Tuning a nanobody against a Methylophaga homing endonuclease protein

The starting design was a 115-residue nanobody modelled against a LAGLIDADG homing endonuclease domain-containing protein from Methylophaga.

Target sequence: MLLSLAWAAGFVDGDGCIGIAKQKYKGREGVCHRLKLSVVQNNREVLEEVQTILGESSFIAKLKRDSTSNRQSYALVYDITHALSAIKKLRPFLRRKQYEAEIVEKMWDEGKMGQRPGPKGWTADIYDIREKWAKKLSKLK

Starting nanobody: QLQLVESGGGLVQAGGSMRLSCAASRNIGYYLMGWHRQAPGKQRELVAKILGDATGYADSVKGRFTISRDNTKNTVYLQMNSLKVEDTAVYYCAAIHVRDFDEYWGQGTQVTVSS

In silico complex, binder last:
Amino acid sequence: MLLSLAWAAGFVDGDGCIGIAKQKYKGREGVCHRLKLSVVQNNREVLEEVQTILGESSFIAKLKRDSTSNRQSYALVYDITHALSAIKKLRPFLRRKQYEAEIVEKMWDEGKMGQRPGPKGWTADIYDIREKWAKKLSKLK
Amino acid sequence: QLQLVESGGGLVQAGGSMRLSCAASRNIGYYLMGWHRQAPGKQRELVAKILGDATGYADSVKGRFTISRDNTKNTVYLQMNSLKVEDTAVYYCAAIHVRDFDEYWGQGTQVTVSS
């Protein structure tokens, strides 16, 4: 288990992204900040193994080959709570994206990311906290 | 940046069909593409999504709507069959880049389903 997680973390460090997508939350006003984790690789079997090691709900997609490459790319994508759970498992083994993972965990807690907004959306306070951390994370990309 | 332009909307009778197009200003192979809709007085909702060969649909449209893409034209389609009055909405195309999660939206196209 420890060696498997360290191995998977290597791919996240090398070819992964920990990020925030902004989306209108159903039934609420304002923008919802949605946590995502992705890994892009030419080898689908590697992504399938990472998926198995992390054990969280996710999907793998075959991407369009760009016109300058003969190599096929695939994406493994995690969303929201499943992305958070995957990041928490990986965090002790990340060597390049430890700060991104720390920002995400702080954003999750301080921005109450696991809670549903009220009928009028998030308060300005919560929205500003989420925006602060999302911008900080974006600068690391 | 990435620009998205929707087309194909209009008036259609219930039970009919319509195809929406979303033309992107550049290659969309690394973008999670989606169709969203917003009916009057209602919240915007995800209808269908596509990333590479993977697709997903809202329960309310499964079996009736099909999302597809033509990568040579940088275009995503939403084929809408067996249309119902409740499908009336402005339909928006959205794109999220899988490597950095930058997000882009089109201006929307109106679909009106008459009984």

All structures and changes in binding described here were computed, not measured. Numbering runs sequentially along each chain and follows no antibody scheme.

The nanobody sat on a surface made mostly of strands. From CDR3, Phe101 lay against target Cys17, Gly19 and Lys36 through Ser38, while Ile96 met target Ala21 and Arg99 met target Val40. CDR2 ran beside target residues 59 to 63, and Tyr30 of CDR1 reached target Leu63 and Ser73. Each mutant was made from the best design so far, the incumbent, and compared with it.

1. With glutamate in place of Ile96, predicted binding went up sharply. The CDR3 isoleucine had rested against target Ala21, whereas glutamate formed salt bridges with target Arg34 and Lys36 and lay along the lysine. Pairing an acid with this basic patch probably outweighed the loss of a backbone hydrogen bond from binder Asp100 to target Lys141. The mutant became the incumbent.

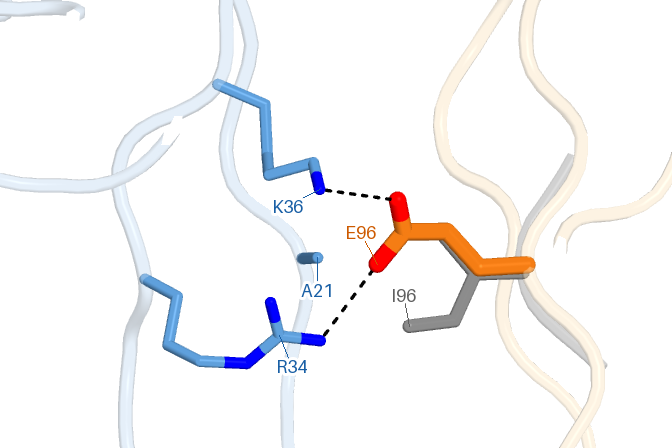
Glutamate (orange) in place of Ile96 (gray), with target Ala21, Arg34 and Lys36 in blue. Each close-up shows one of several predicted models, with close polar atoms joined by dashes; only those that persist from model to model count as bonds in the text.

2. Per the model, leucine in place of Tyr30 left affinity about where it was. The CDR1 tyrosine had touched target Leu63 and Ser73 and hydrogen-bonded to the serine, while leucine only grazed Leu63. Elsewhere, binder Arg99 gained contact with target Cys17 and binder Phe101 left target Leu37. The tyrosine's hydrogen bond seemed dispensable, and the incumbent stayed.

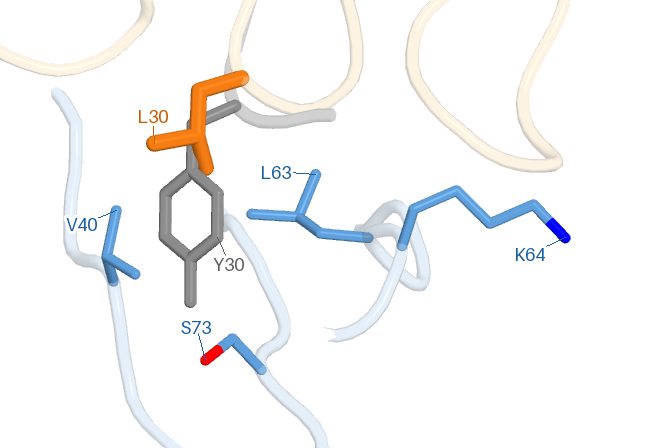
Leucine in place of Tyr30, with target Val40, Leu63, Lys64 and Ser73.

3. The call for valine in place of Asp53 was that predicted binding fell steeply. This CDR2 aspartate had lain against target Lys62, hydrogen-bonding to its backbone through both main chain and side chain. Valine has no polar side chain to offer, which may explain the loss, but the mutant could not be placed reliably on the target. Asp53 was kept.

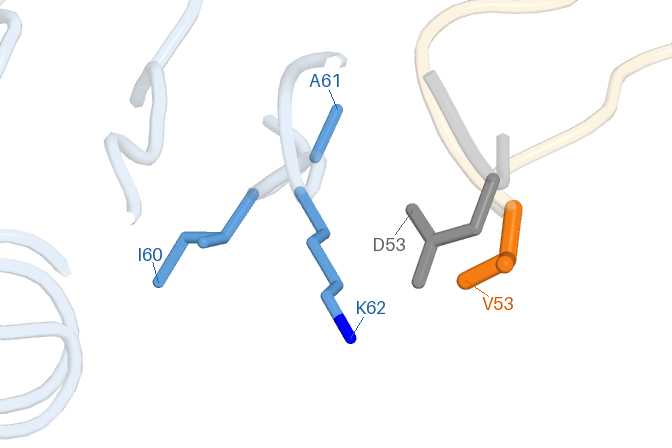
Valine in place of Asp53, with target Ile60, Ala61 and Lys62.

4. For threonine in place of Gly52, modelled affinity showed a large decline from the incumbent. The CDR2 glycine had only brushed target Lys62 and Leu63, yet with threonine there was no dependable model of the complex. A glycine can matter for the space it leaves or the backbone angles it allows, and either could have applied here.

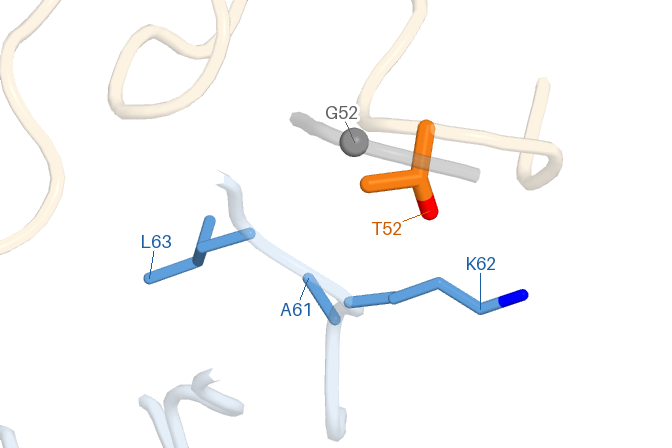
Threonine in place of Gly52, with target Ala61, Lys62 and Leu63.

5. With tyrosine in place of Gly52, predicted binding went far down. Light contact with target Lys62 and Leu63 again gave way to an uncertain binding arrangement. Since a small branched residue and a large ring both failed, the loop probably had little tolerance for a side chain here. The glycine remained.

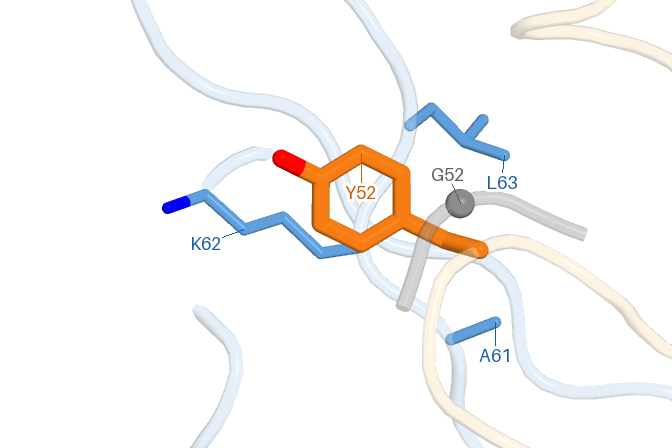
Tyrosine in place of Gly52, with target Ala61, Lys62 and Leu63.

6. Per the model, asparagine in place of Gly29 boosted affinity. This CDR1 glycine had scarcely reached target Leu63 and Lys64. Asparagine settled against Lys64 and hydrogen-bonded to its backbone, so a short polar side chain apparently put an available backbone group on the target loop to use. The mutation was carried forward alongside Glu96.

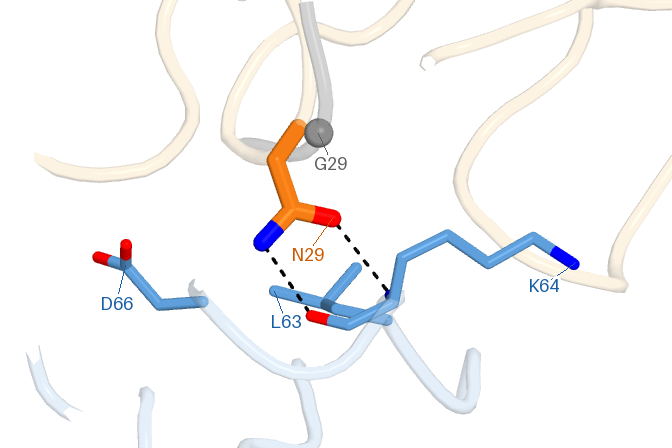
Asparagine in place of Gly29, with target Leu63, Lys64 and Asp66.

7. The call for glycine in place of Glu96 was that predicted binding was down. The salt bridges to target Arg34 and Lys36 vanished, and glycine made no lasting contact. Binder Arg44, Asn71 and Glu103 also lost interactions with target Lys24, Lys64 and Gln23, respectively, suggesting that the glutamate helped to seat the wider interface.

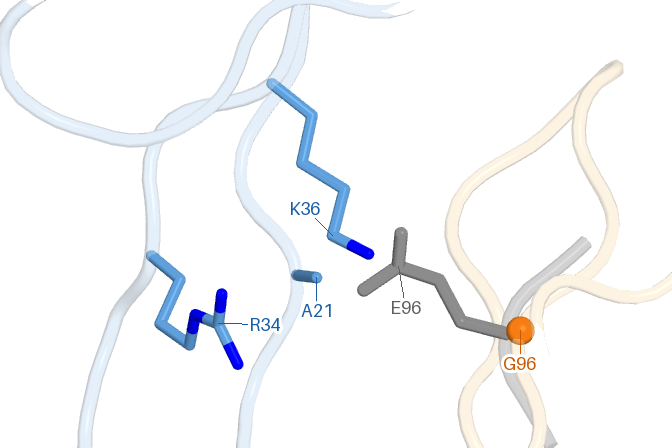
Glycine in place of Glu96, with target Ala21, Arg34 and Lys36.

8. For aspartate in place of Glu96, computed affinity declined from the incumbent. Aspartate kept the salt bridge and packing with target Lys36 but no longer engaged target Arg34 or Ala21, and binder Arg44 lost its hydrogen bond to the backbone of target Lys24. The charge was the same on a side chain one carbon shorter, so reach seemed to matter too.

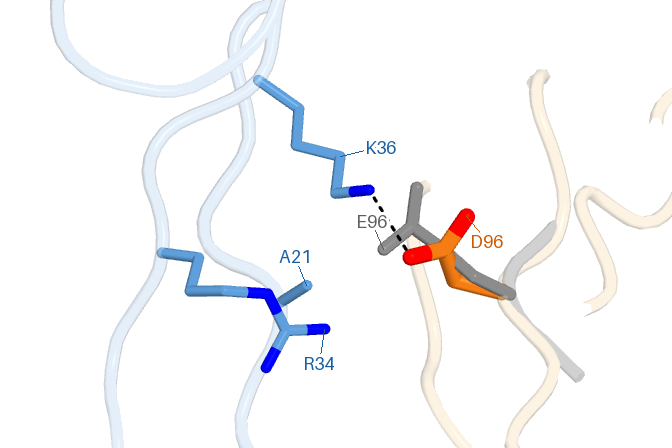
Aspartate in place of Glu96, with target Ala21, Arg34 and Lys36.

9. With tyrosine in place of Glu96, predicted binding dropped heavily. The ring touched target Ala21 but could not replace the salt bridges to target Arg34 and Lys36. Binder Phe101 also lost contact with target Leu37, as did binder Glu103 with target Ala21. Neutral bulk appeared to cost more than having no side chain, perhaps by displacing its neighbours. Glu96 was retained.

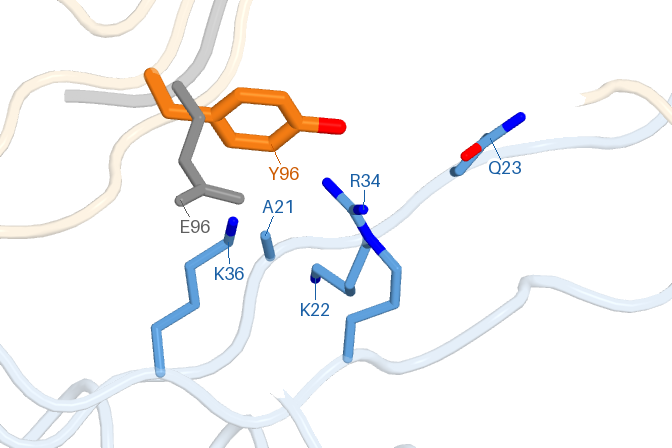
Tyrosine in place of Glu96, with target Ala21, Lys22, Gln23, Arg34 and Lys36.

10. Per the model, alanine in place of Thr55 did not appreciably alter affinity. Neither residue at this CDR2 position stayed in touch with the target, which probably explains the indifference. Binder Glu103 picked up contact with target Gln23, while binder Arg44 lost its bond to target Lys24. The mutation was not adopted.

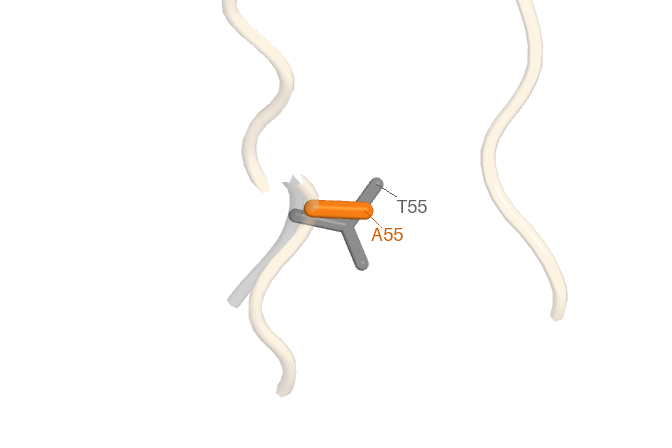
Alanine in place of Thr55, with no target residue near enough to be drawn.

11. The call for asparagine in place of Arg99 was weaker predicted binding. The CDR3 arginine had leaned on target Val40, whereas asparagine only skimmed target Val40 and Cys17. No salt bridge was involved, so the arginine's value probably lay in its long side chain, whose hydrocarbon stem can cover nonpolar surface.

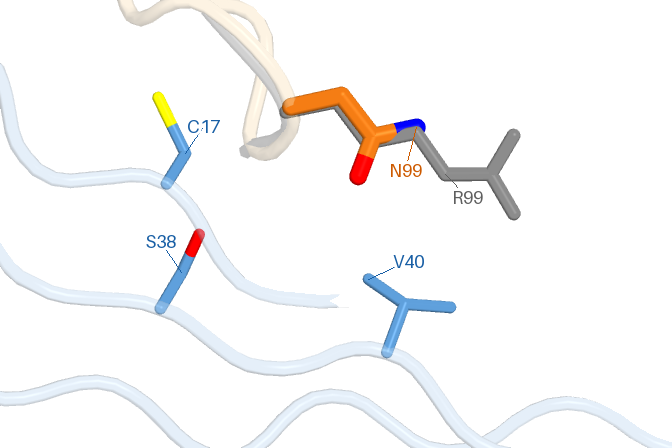
Asparagine in place of Arg99, with target Cys17, Ser38 and Val40.

12. For methionine in place of Tyr30, modelled affinity showed no real departure from the incumbent. Methionine held on to target Leu63 but gave up target Ser73. Binder Arg99 gained target Cys17, while binder Asn29, Arg44 and Phe101 lost interactions with target Lys64, Lys24 and Leu37, respectively. As with leucine, a nonpolar replacement was tolerated without benefit, and Tyr30 stayed.

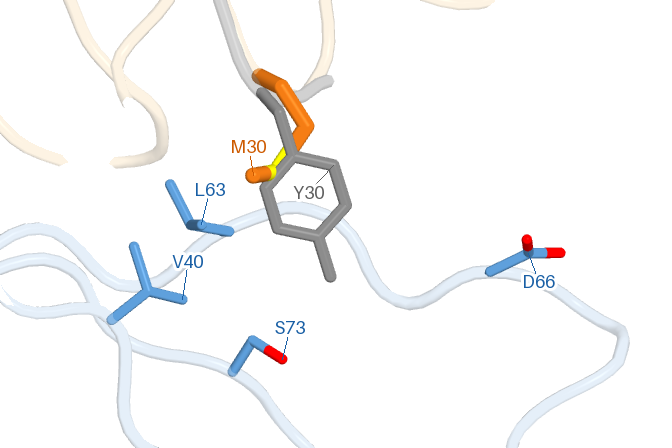
Methionine in place of Tyr30, with target Val40, Leu63, Asp66 and Ser73.

13. With tyrosine in place of Phe101, predicted binding went down. The CDR3 ring still covered target Cys17, Gly19, Ala21, Lys36 and Ser38, though no longer Leu37, and it added hydrogen bonds to Cys17 and Ser38. Those bonds may not have repaid the cost of stripping water from the hydroxyl and fitting it into a snug site. The incumbent kept its phenylalanine.

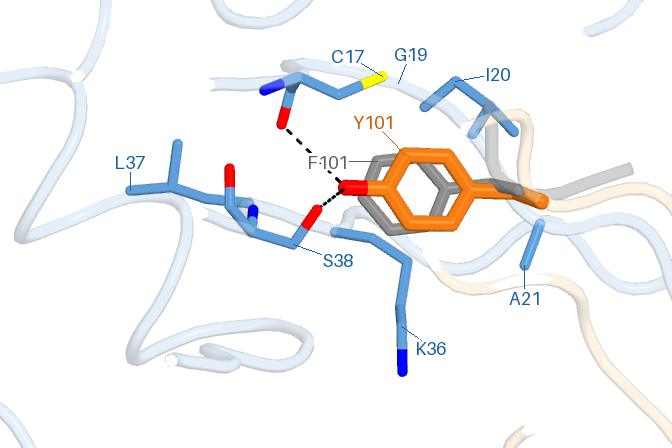
Tyrosine in place of Phe101, with target Cys17, Gly19, Ala21, Lys36, Leu37 and Ser38.

14. Per the model, glutamate in place of Asp53 greatly lowered affinity. Aspartate had been hydrogen-bonded to the backbone of target Lys62, but the mutant's position on the target was too uncertain to assign contacts. Keeping the charge did not avert the kind of loss seen with valine, which suggests that this site depended on aspartate's short polar shape.

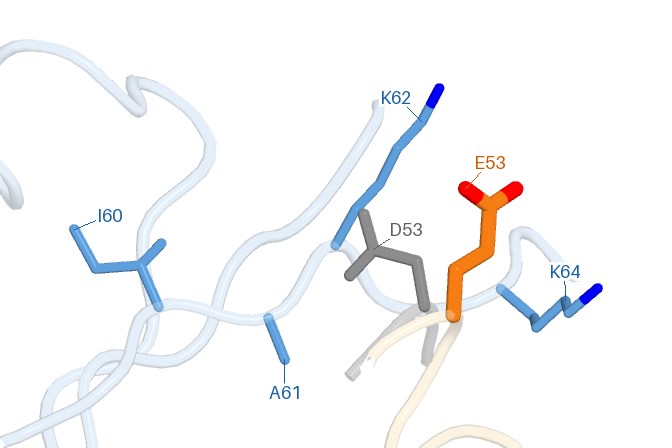
Glutamate in place of Asp53, with target Ile60, Ala61, Lys62 and Lys64.

15. The call for isoleucine in place of Val98 was that predicted binding was up. Both residues made the same backbone hydrogen bond from CDR3 to target Ser38. Binder Arg99 gained contact with target Cys17, while binder Tyr30, Arg44 and Phe101 lost interactions with target Ser73, Lys24 and Leu37, respectively. These contacts did not clearly explain the gain. The mutation joined Asn29 and Glu96 in the incumbent.

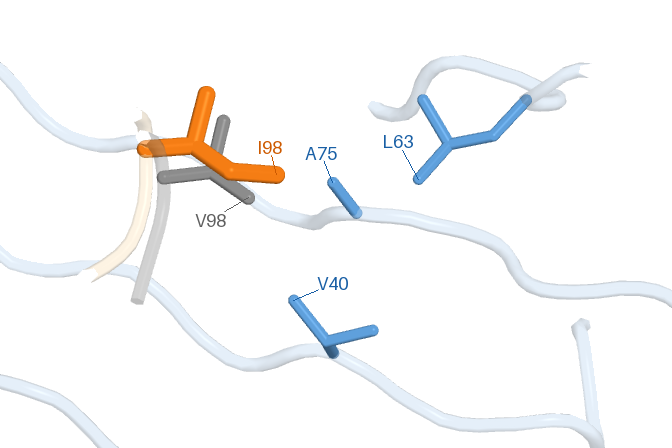
Isoleucine in place of Val98, with target Val40, Leu63 and Ala75.

16. For isoleucine in place of Ala54, computed affinity was about level with the incumbent. The CDR2 alanine already touched target Phe59 and Ala61, and isoleucine extended the contact to target Ile60. There seemed to be room for a larger side chain but little reward for it, so alanine remained.

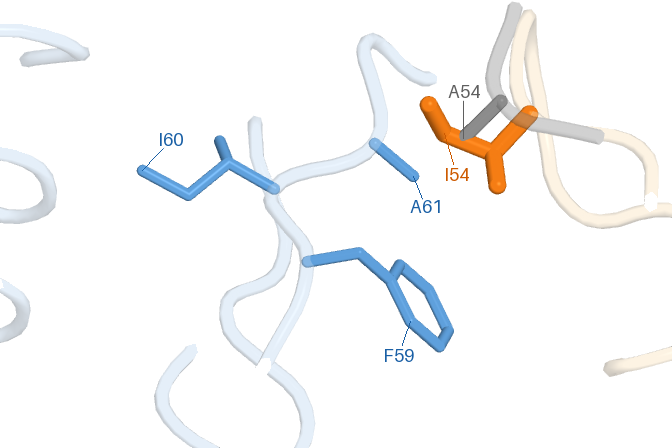
Isoleucine in place of Ala54, with target Phe59, Ile60 and Ala61.

17. With tryptophan in place of Glu96, predicted binding fell a long way. Tryptophan lay against target Lys36, but the salt bridges to that lysine and target Arg34 were gone. Binder Glu103 traded its own bridge to Arg34 for a hydrogen bond to the backbone of target Lys22, and binder Arg99 left target Cys17. Like tyrosine, this large neutral ring seemed poorly matched to the basic patch.

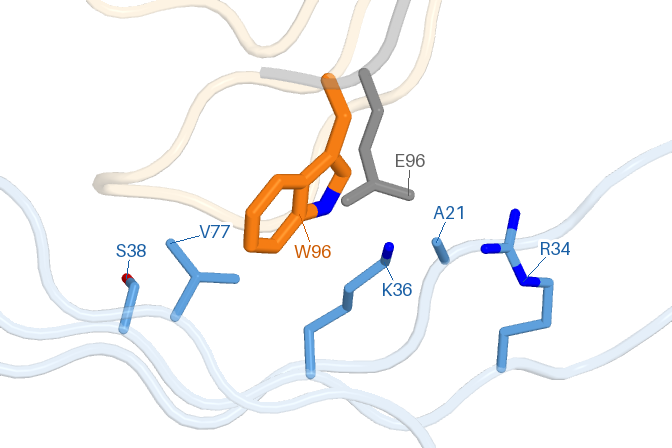
Tryptophan in place of Glu96, with target Ala21, Arg34, Lys36, Ser38 and Val77.

18. Per the model, asparagine in place of Phe101 cut affinity severely. The ring had spread over target Cys17, Ile18, Gly19, Ala21, Lys36 and Ser38, whereas asparagine offered only a hydrogen bond to the backbone of target Ile20. Binder His97, Asp100 and Glu103 gained hydrogen bonds nearby, while binder Arg99 and Glu103 lost packing. Scattered polar contacts apparently could not replace a broad nonpolar face, and the mutation was discarded.

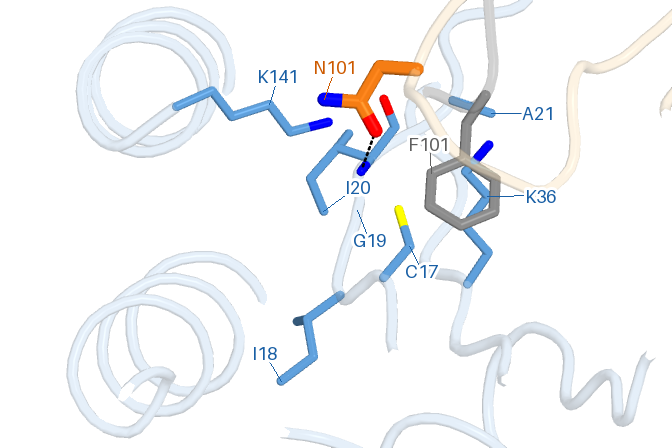
Asparagine in place of Phe101, with target Cys17 through Ala21, Lys36 and Lys141.

The best design overall carried asparagine in place of Gly29, glutamate in place of Ile96 and isoleucine in place of Val98. It was predicted to bind far better than the start, and its interface was modelled with confidence.

Final nanobody: QLQLVESGGGLVQAGGSMRLSCAASRNINYYLMGWHRQAPGKQRELVAKILGDATGYADSVKGRFTISRDNTKNTVYLQMNSLKVEDTAVYYCAAEHIRDFDEYWGQGTQVTVSS

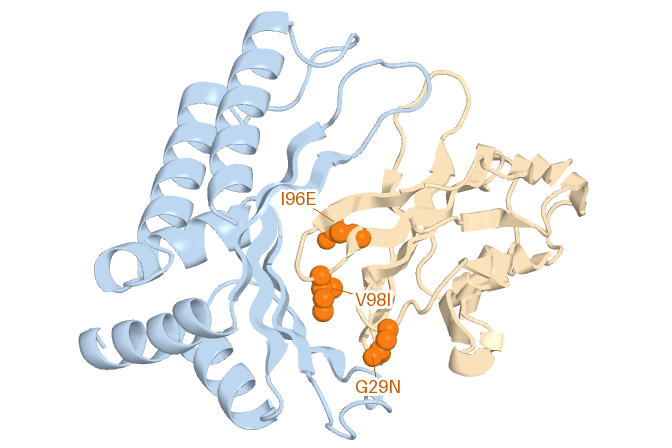
The whole final complex, with the target in pale blue, the nanobody in pale orange and the side chains that differ from the start as orange spheres.

Against this target, the predictions favored a CDR3 that combined charge pairing with nonpolar cover. Binder position 96 did best with glutamate, an acid long enough to reach target Arg34 and Lys36. Position 101 did best with phenylalanine, lying across the target strands around Gly19 and Ser38. Between them, isoleucine was preferred to valine at 98, and arginine to asparagine at 99. In the other loops, the models favored Gly52 and Asp53 beside the backbone of target Lys62, and Asn29 against target Lys64.

Binder positions 30, 54 and 55 accepted the replacements tried without improving. The changes to avoid, by these predictions, were shortening or neutralizing Glu96, especially with an aromatic ring, making Phe101 more polar, shortening Arg99, and replacing Gly52 or Asp53, even with another acid at 53.